Mutations in a minibinder directed at a Chloroflexota SET domain-containing protein

The starting design is an 89-residue minibinder with no reliably predicted position on its target, a SET domain-containing protein from Chloroflexota (possibly a single domain of it). All structures and binding changes described here are computed predictions, not measurements.

Target sequence: MFKVEEGGSAYGARLVATQPLTAGTVIHRITDYRTTPHPTYQTIQIGPDTHINELGMVAYLNHSCAPNTIIDTSELTISAVQDINAGADLTFFYASTEWEMERPFICLCGAPQCVRLMAGAKHLSVDTLSRYFINAHIRAFVLESLGVPALAQ

Starting binder sequence: HELTEEELKEMKENLLKELEFLEALLERLEKKRKKNKKEPRDNSDDEEPLKVMERYAPFRREFVEELLEVLPRKEEKFEEKEEEEDDDE

The predicted pose of the binder on its target:
């Protein structure tokens, strides 16, 4: 369903669809990974203190403020949220998984709603975040940052 | 830094707009679900690709509702605070 293309984006390498994908399609299930406490530019955060790496081609999934995929960290799936043409870049909203990024960057996606600086969900307003799919660990961090008492769990 | 009263008000207004959107979306999806139960789909026009949004829309609404509950909402405090003491004397 996808391949790595070298070049052709501001980020260098990119993951592209090799066929049309309909909204709702599960594009990929992440099965071969290693857990690490140490985030890098290639890891994906899946829990409060848990990151995964050694993701193969998934590591080339770039950021967009108008993404066409989501990563569900509870199911470890990548799904299309809209119809995707063959040859289009596959993108997700990095703050939907990343609380605080080690390597912030200036977003070049060109979307009208672009957040400009992508540094993780910690650095975005809650009304901005409310417009996106957000994984459970990010929602928990946001609520904690607003002083919501956590249940003793 | 702390949010100003004006920034907080704008943030709440944006959250309320998002909540209205999510409630309308969920209502439309529920009506579509009831319609599909009664009449099998024979037309591809009825097959909207909203399954991912359908799975997550209730969680997004819950999140927006929680945000609206925890953000400050003392509008009277805002008016009294800046009533007449903002002079240069």

Each variant is made from, and compared with, the baseline, meaning the best design so far. All mutations are in the binder.

1. With L15H/F63L, the predicted association of the binder with the target seems to deteriorate. Leu15 in helix 1 becomes more polar, and Phe63 in helix 2 loses its aromatic ring. Neither design can be placed reliably on the target, so contacts cannot explain the decline. The starting design remains the baseline.

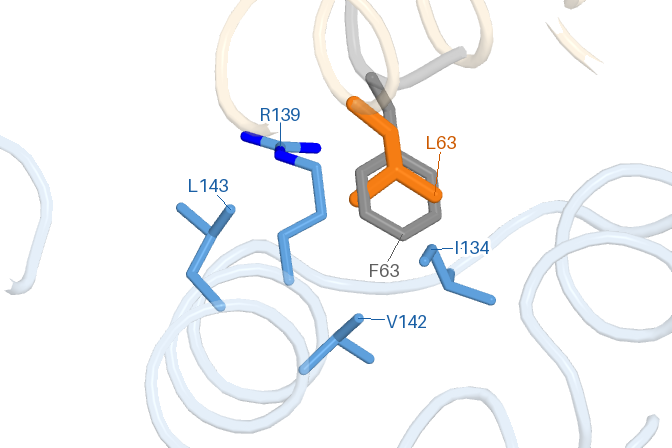
F63L is shown with the old side chain in gray, the new one in orange, and target Ile134, Arg139, Val142 and Leu143 in blue. The close-ups each come from a single predicted structure, whose polar contacts are dashed; the text counts only contacts that most of the models share.

2. R55E/L71V weakens predicted binding. Both mutations lie in helix 2, one reversing a charge and the other shortening a hydrophobic side chain. Valine generally suits a helix less well than leucine, but with the binding geometry unresolved, neither mutation can be singled out. Both are discarded.

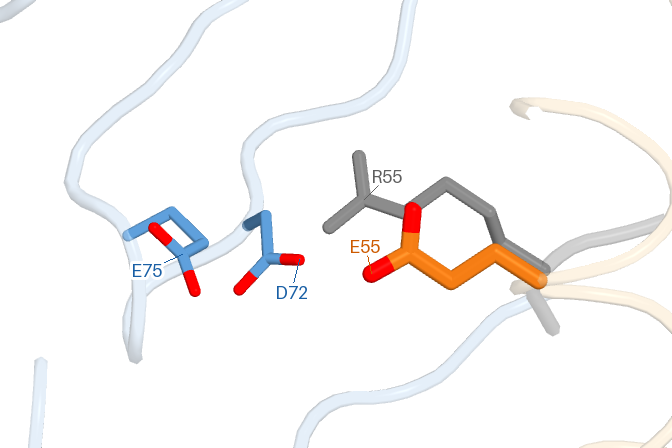
R55E is shown with target Asp72 and Glu75.

3. R73K is predicted to be beneficial for binding the target, relative to the baseline. The binder now takes up a well-defined position, yet Lys73 in helix 2 keeps the positive charge and has no persistent contact with the target. Its contacts therefore do not explain the gain. This variant becomes the baseline.

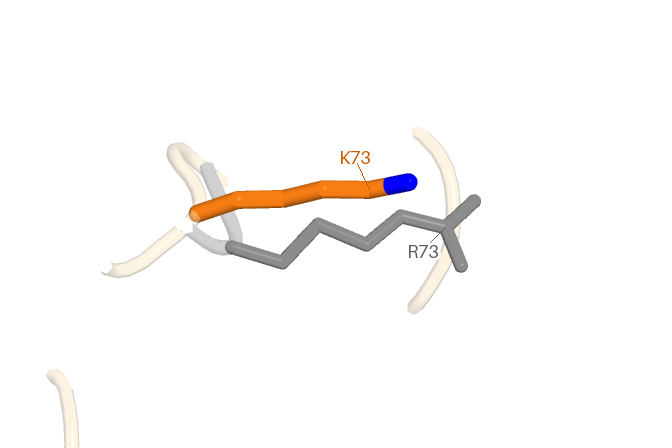
R73K is shown, with no target residue near enough to be drawn.

4. The binder receives F63W, and the predicted outcome is a large decline in binding. In the baseline, Phe63 rests against target Ile134, in a loop, and Arg139, Val142 and Leu143, in the adjoining helix. The variant has no dependable placement, which suggests that this largely hydrophobic patch accommodates the bulkier indole poorly. Phe63 is retained.

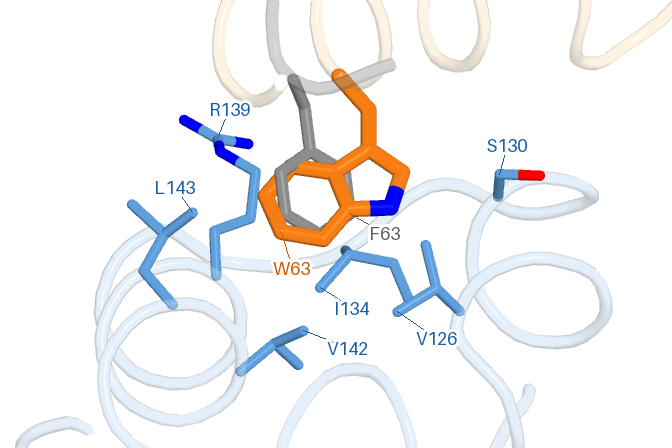
F63W is shown with target Val126, Ser130, Ile134, Arg139, Val142 and Leu143.

5. Introduced into the baseline, F63Y is a major setback for predicted binding. Tyrosine adds only a hydroxyl to the ring that lies against target Ile134, Arg139, Val142 and Leu143, yet the binder's position becomes uncertain. The hydroxyl may lack either room or a hydrogen-bond partner there. The baseline is unchanged.

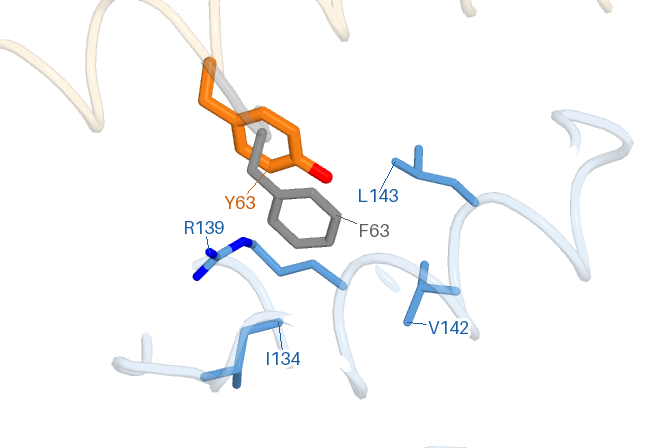
F63Y, with the variant laid onto the earlier design's pose, is shown with target Ile134, Arg139, Val142 and Leu143.

6. When L15A/F63Y is introduced, the complex is predicted to be much weaker. Binder Leu15 lies against target Val126 and Asp127 in the baseline, and alanine offers less surface for such packing. The variant cannot be positioned reliably and is dropped. Because F63Y alone causes a large decline, the cost of L15A is unknown.

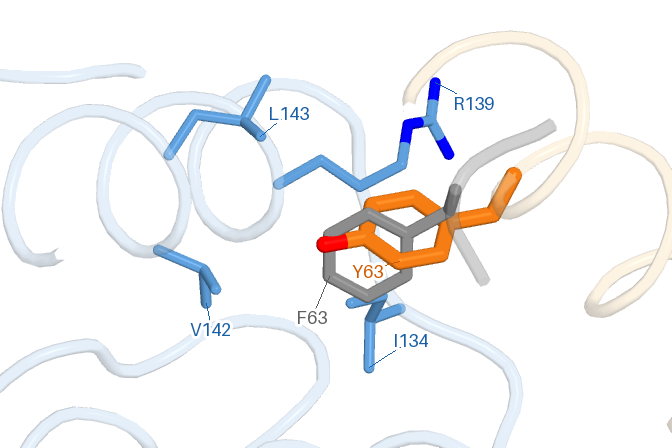
F63Y is shown with target Ile134, Arg139, Val142 and Leu143.

7. With N14S, the modelled association seems to deteriorate. Asn14 in binder helix 1 touches target Asp127 and forms a hydrogen bond with it, whereas the variant has no clear binding geometry. Serine can also donate a hydrogen bond but may be too short to reach this partner. Asn14 stays.

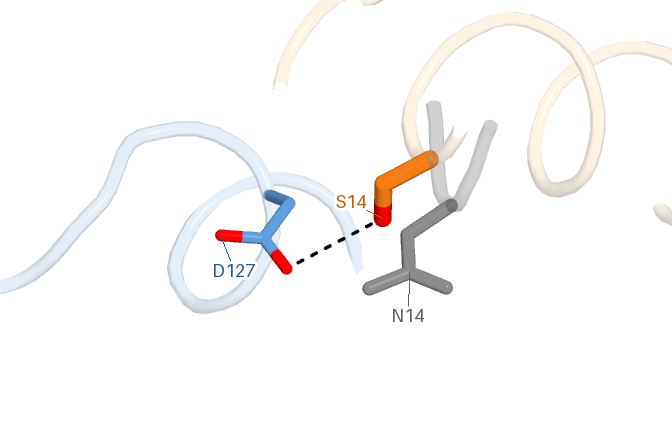
N14S is shown with target Asp127.

8. V52N greatly weakens predicted binding. Val52 in binder helix 2 sits against target Gly24, a loop residue whose lack of a side chain permits a close approach. With asparagine, the binder's placement is unresolved. A polar amide is probably costly to bury here and may also support the helix less well. The mutation is not kept.

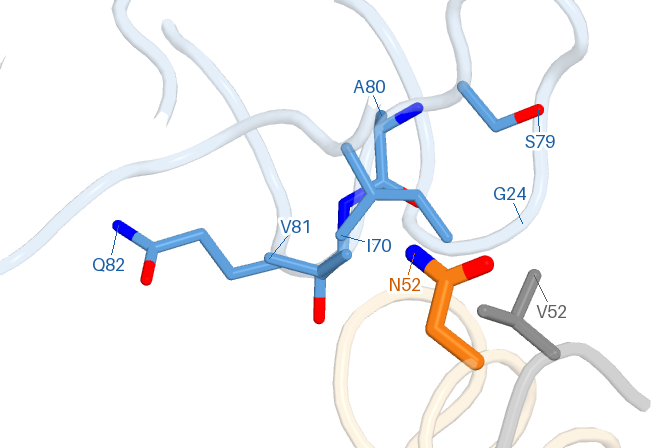
V52N, with the variant laid onto the earlier design's pose, is shown with target Gly24, Ile70, Ser79, Ala80, Val81 and Gln82.

9. F63Q is expected to be strongly detrimental to binding, relative to the baseline. A flexible, polar side chain replaces the ring that meets target Ile134, Arg139, Val142 and Leu143, and no reliable arrangement of the complex remains. Glutamine presumably covers this nonpolar surface poorly. The baseline stands.

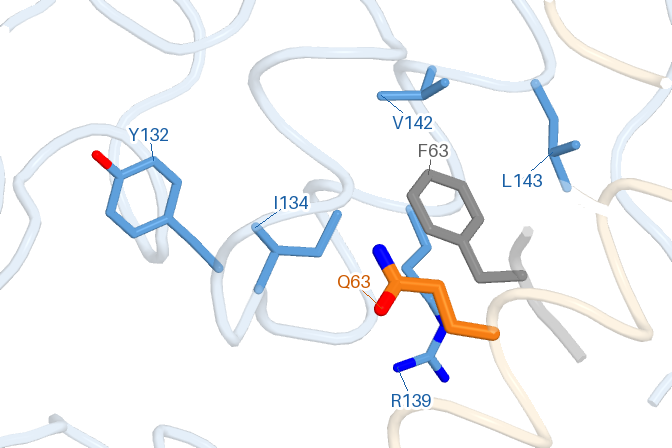
F63Q is shown with target Tyr132, Ile134, Arg139, Val142 and Leu143.

10. The binder receives L15D/R60K, and the computed outcome is a steep decline in binding. In the baseline, Leu15 contacts target Val126 and Asp127, while Arg60 in helix 2 only grazes target Ser130, Arg131 and Tyr132. The variant's position is uncertain. Repulsion between the new Asp15 and target Asp127 is plausible, but it cannot be separated from the effect of R60K. Neither is carried forward.

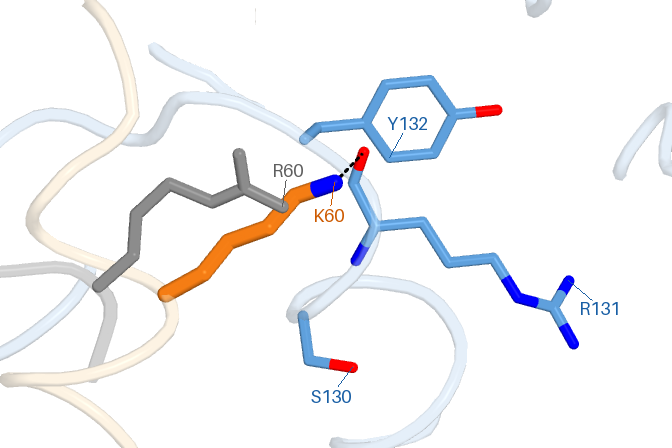
R60K is shown with target Ser130, Arg131 and Tyr132.

11. Introduced together, E18K/R55K is a setback for predicted binding. Glu18 in binder helix 1 lies against target Ser130 and Arg131, and binder Arg55 forms a salt bridge with target Glu75. Lys18 might repel Arg131, and Lys55 might make the bridge less well, although the variant is too poorly placed to confirm either idea. The baseline is retained.

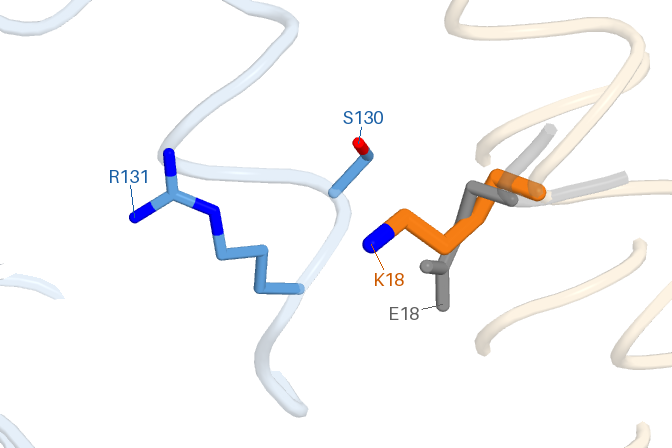
E18K is shown with target Ser130 and Arg131.

12. When F63M is introduced, the modelled complex is much weaker. Methionine is hydrophobic, yet the binder loses its defined seat on target Ile134, Arg139, Val142 and Leu143. Together with the earlier replacements, this suggests that the patch favors the size and flat, rigid shape of a phenyl ring as well as its nonpolar character. Phe63 is kept.

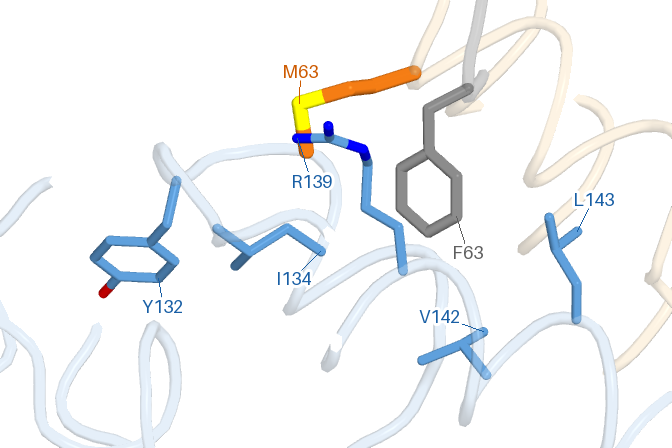
F63M, with the variant laid onto the earlier design's pose, is shown with target Tyr132, Ile134, Arg139, Val142 and Leu143.

13. With M11L/Y56F, the predicted association seems to hold. In the baseline, Met11 in helix 1 meets target Val126 and Asp127, and Tyr56 in helix 2 lies against target Ile70, Asp72 and Phe133, hydrogen bonding to Asp72. The variant sits differently: Leu11 has no lasting contact, and Phe56, lacking the hydroxyl, meets target Pro67, Val81, Tyr132 and Phe133. The new packing may offset the lost interactions, but with no clear gain the baseline stays.

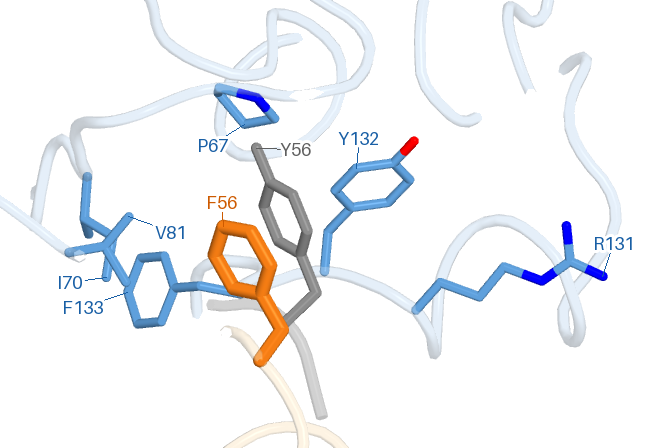
Y56F, with the old binder laid onto the new pose, is shown with target Pro67, Ile70, Val81, Arg131, Tyr132 and Phe133.

14. P49N/F59Y greatly improves predicted binding. In binder helix 2, Pro49 touches target Ala23, whereas Asn49 touches Gly24. Phe59 has no consistent partner, but Tyr59 packs against target Phe133 and Arg139, hydrogen bonds to the backbone of Ile134 and Ala136, and makes a backbone hydrogen bond to Arg139. Elsewhere, binder Met53 gains contact with target Ala23 and Gly24, and binder Arg60 with target Tyr132, while binder Leu15 and Phe63 lose touch with target Val126 and Leu143, respectively. The added hydroxyl plausibly anchors the ring to the target's main chain, and removing proline may let the helix settle differently, but neither mutation is tested alone. Both enter the baseline.

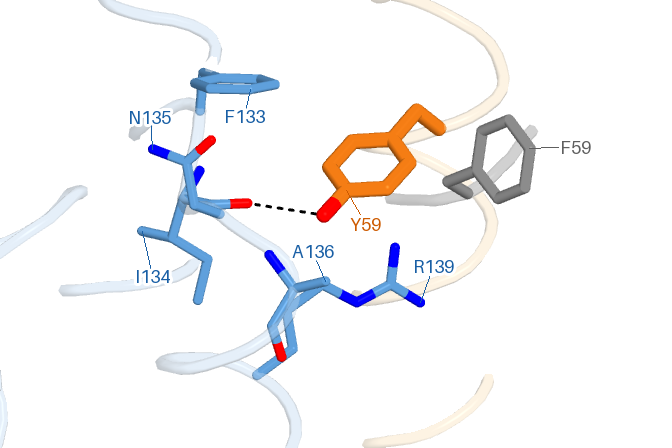
F59Y is shown with target Phe133, Ile134, Asn135, Ala136 and Arg139.

15. E18L/F63Y is predicted to be highly detrimental to binding, relative to the new baseline. Beforehand, binder Glu18 contacts target Ser130 and Arg131, and binder Phe63 contacts target Ile134, Arg139 and Val142. Afterwards, the binder has no dependable position. F63Y could account for the loss, as in variant 5, so little can be concluded about Leu18. The pair is discarded.

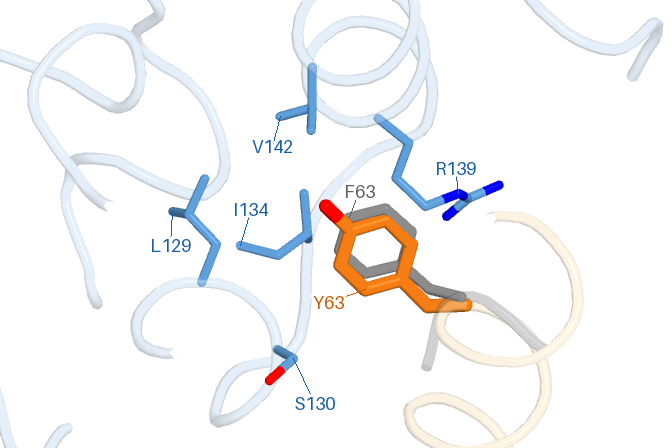
F63Y is shown with target Leu129, Ser130, Ile134, Arg139 and Val142.

16. The binder receives F63W/L71F, and the predicted outcome is a sharp decline in binding. Leu71 makes no sustained contact in the baseline, whereas Phe63 is seated on target Ile134, Arg139 and Val142. The variant's geometry is unresolved. Tryptophan is the likelier cause, given variant 4, though Phe71 may contribute. The baseline does not change.

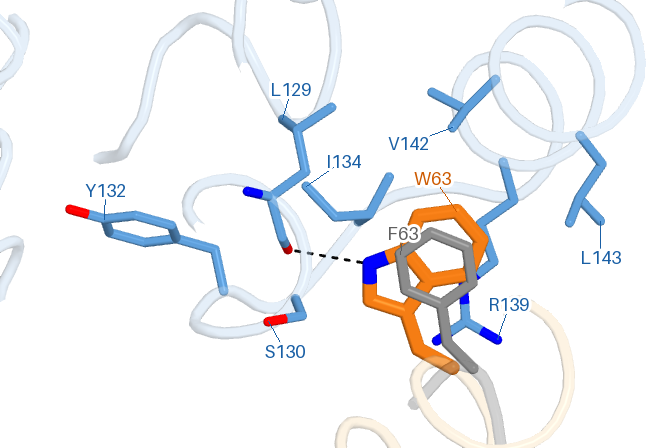
F63W is shown with target Leu129, Ser130, Tyr132, Ile134, Arg139, Val142 and Leu143.

17. Introduced into binder helix 1, E6R/E18V is an improvement for predicted binding. Neither Glu6 nor Arg6 engages the target consistently, and Val18 lies against target Ser130 and Arg131 just as Glu18 does. The contacts thus offer no clear explanation. A compact nonpolar side chain may fit better at position 18, or the binder's reduced negative charge may help. The two mutations are carried forward together.

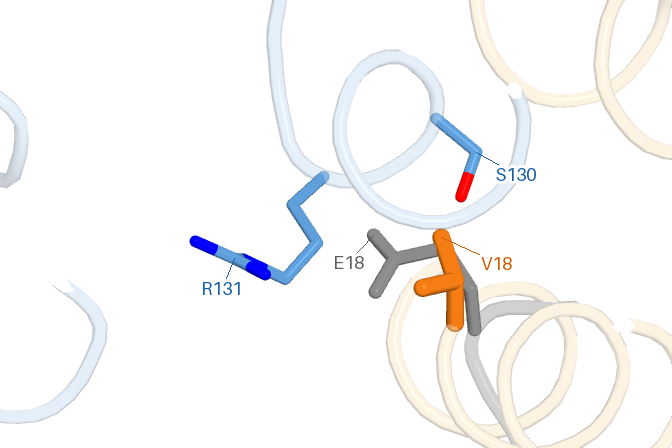
E18V is shown with target Ser130 and Arg131.

18. When F63W is introduced into this baseline, the computed complex is much weaker. Here the binder keeps a defined position. Trp63 still touches target Arg139 and Val142 but exchanges Ile134 for Ser130, and binder Tyr59 loses its backbone hydrogen bond to target Arg139. The larger ring appears to sit differently and disturb a neighboring interaction. The mutation is dropped.

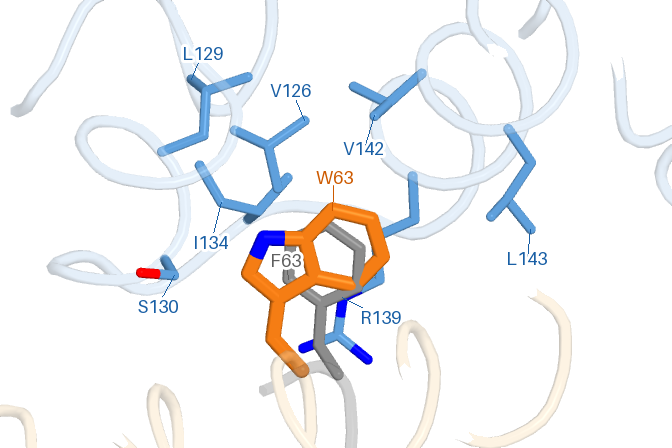
F63W is shown with target Val126, Leu129, Ser130, Ile134, Arg139, Val142 and Leu143.

The best design overall is variant 17, which carries E6R/E18V/P49N/F59Y/R73K. It has a well-defined modelled interface and is predicted to bind far better than the starting design.

Final binder sequence: HELTERELKEMKENLLKVLEFLEALLERLEKKRKKNKKEPRDNSDDEENLKVMERYAPYRREFVEELLEVLPKKEEKFEEKEEEEDDDE

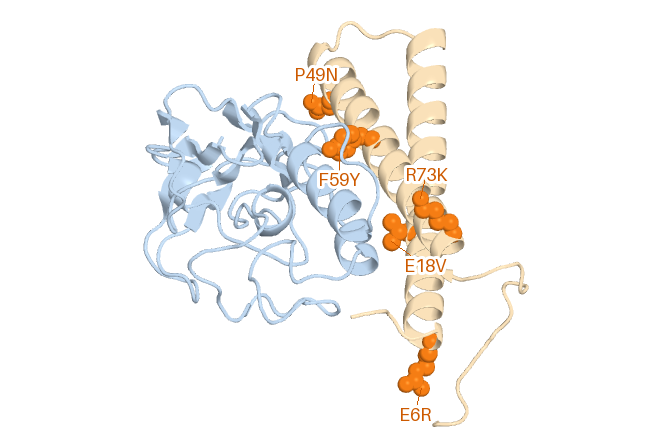
The whole final complex is shown with the target in pale blue, the binder in pale orange, and side chains that differ from the start as orange spheres.

The predictions favor a binder whose helix 2 presents distinct aromatic side chains to the target surface around Phe133, Ile134 and Arg139. Position 63 does best with phenylalanine, against target Ile134, Arg139 and Val142. Position 59 appears to suit tyrosine, which can hydrogen bond to the target backbone, although its gain is shared with Asn49. Binder Tyr56 hydrogen bonds to target Asp72, but phenylalanine is tolerated there alongside M11L, in a different binding arrangement.

Around this core, the favored design sets nonpolar Val52 and Met53 against the target loop at Gly24, with binder Asn49 hydrogen bonding to target Thr25. Binder Arg60 hydrogen bonds to the backbone of target Ser130 and Arg131, and binder Glu62 forms a salt bridge with target Arg139. Binder Glu66, Leu67 and Val70, which are never varied, meet target Leu143, Val126 and Val148, respectively. From helix 1, Met11, Leu15 and the hydrogen-bonding Asn14 gather at target Asp127, while Val18 rests on target Ser130 and Arg131. Lys73 is also favored, despite having no persistent contact.

The predictions argue most strongly against tryptophan, tyrosine, glutamine or methionine at binder position 63 and polar asparagine at position 52, and less strongly against shortening Asn14 to serine. Aspartate at position 15 and lysine at position 18, each near a like charge on the target, also appear unfavorable, though that evidence comes only from paired mutations.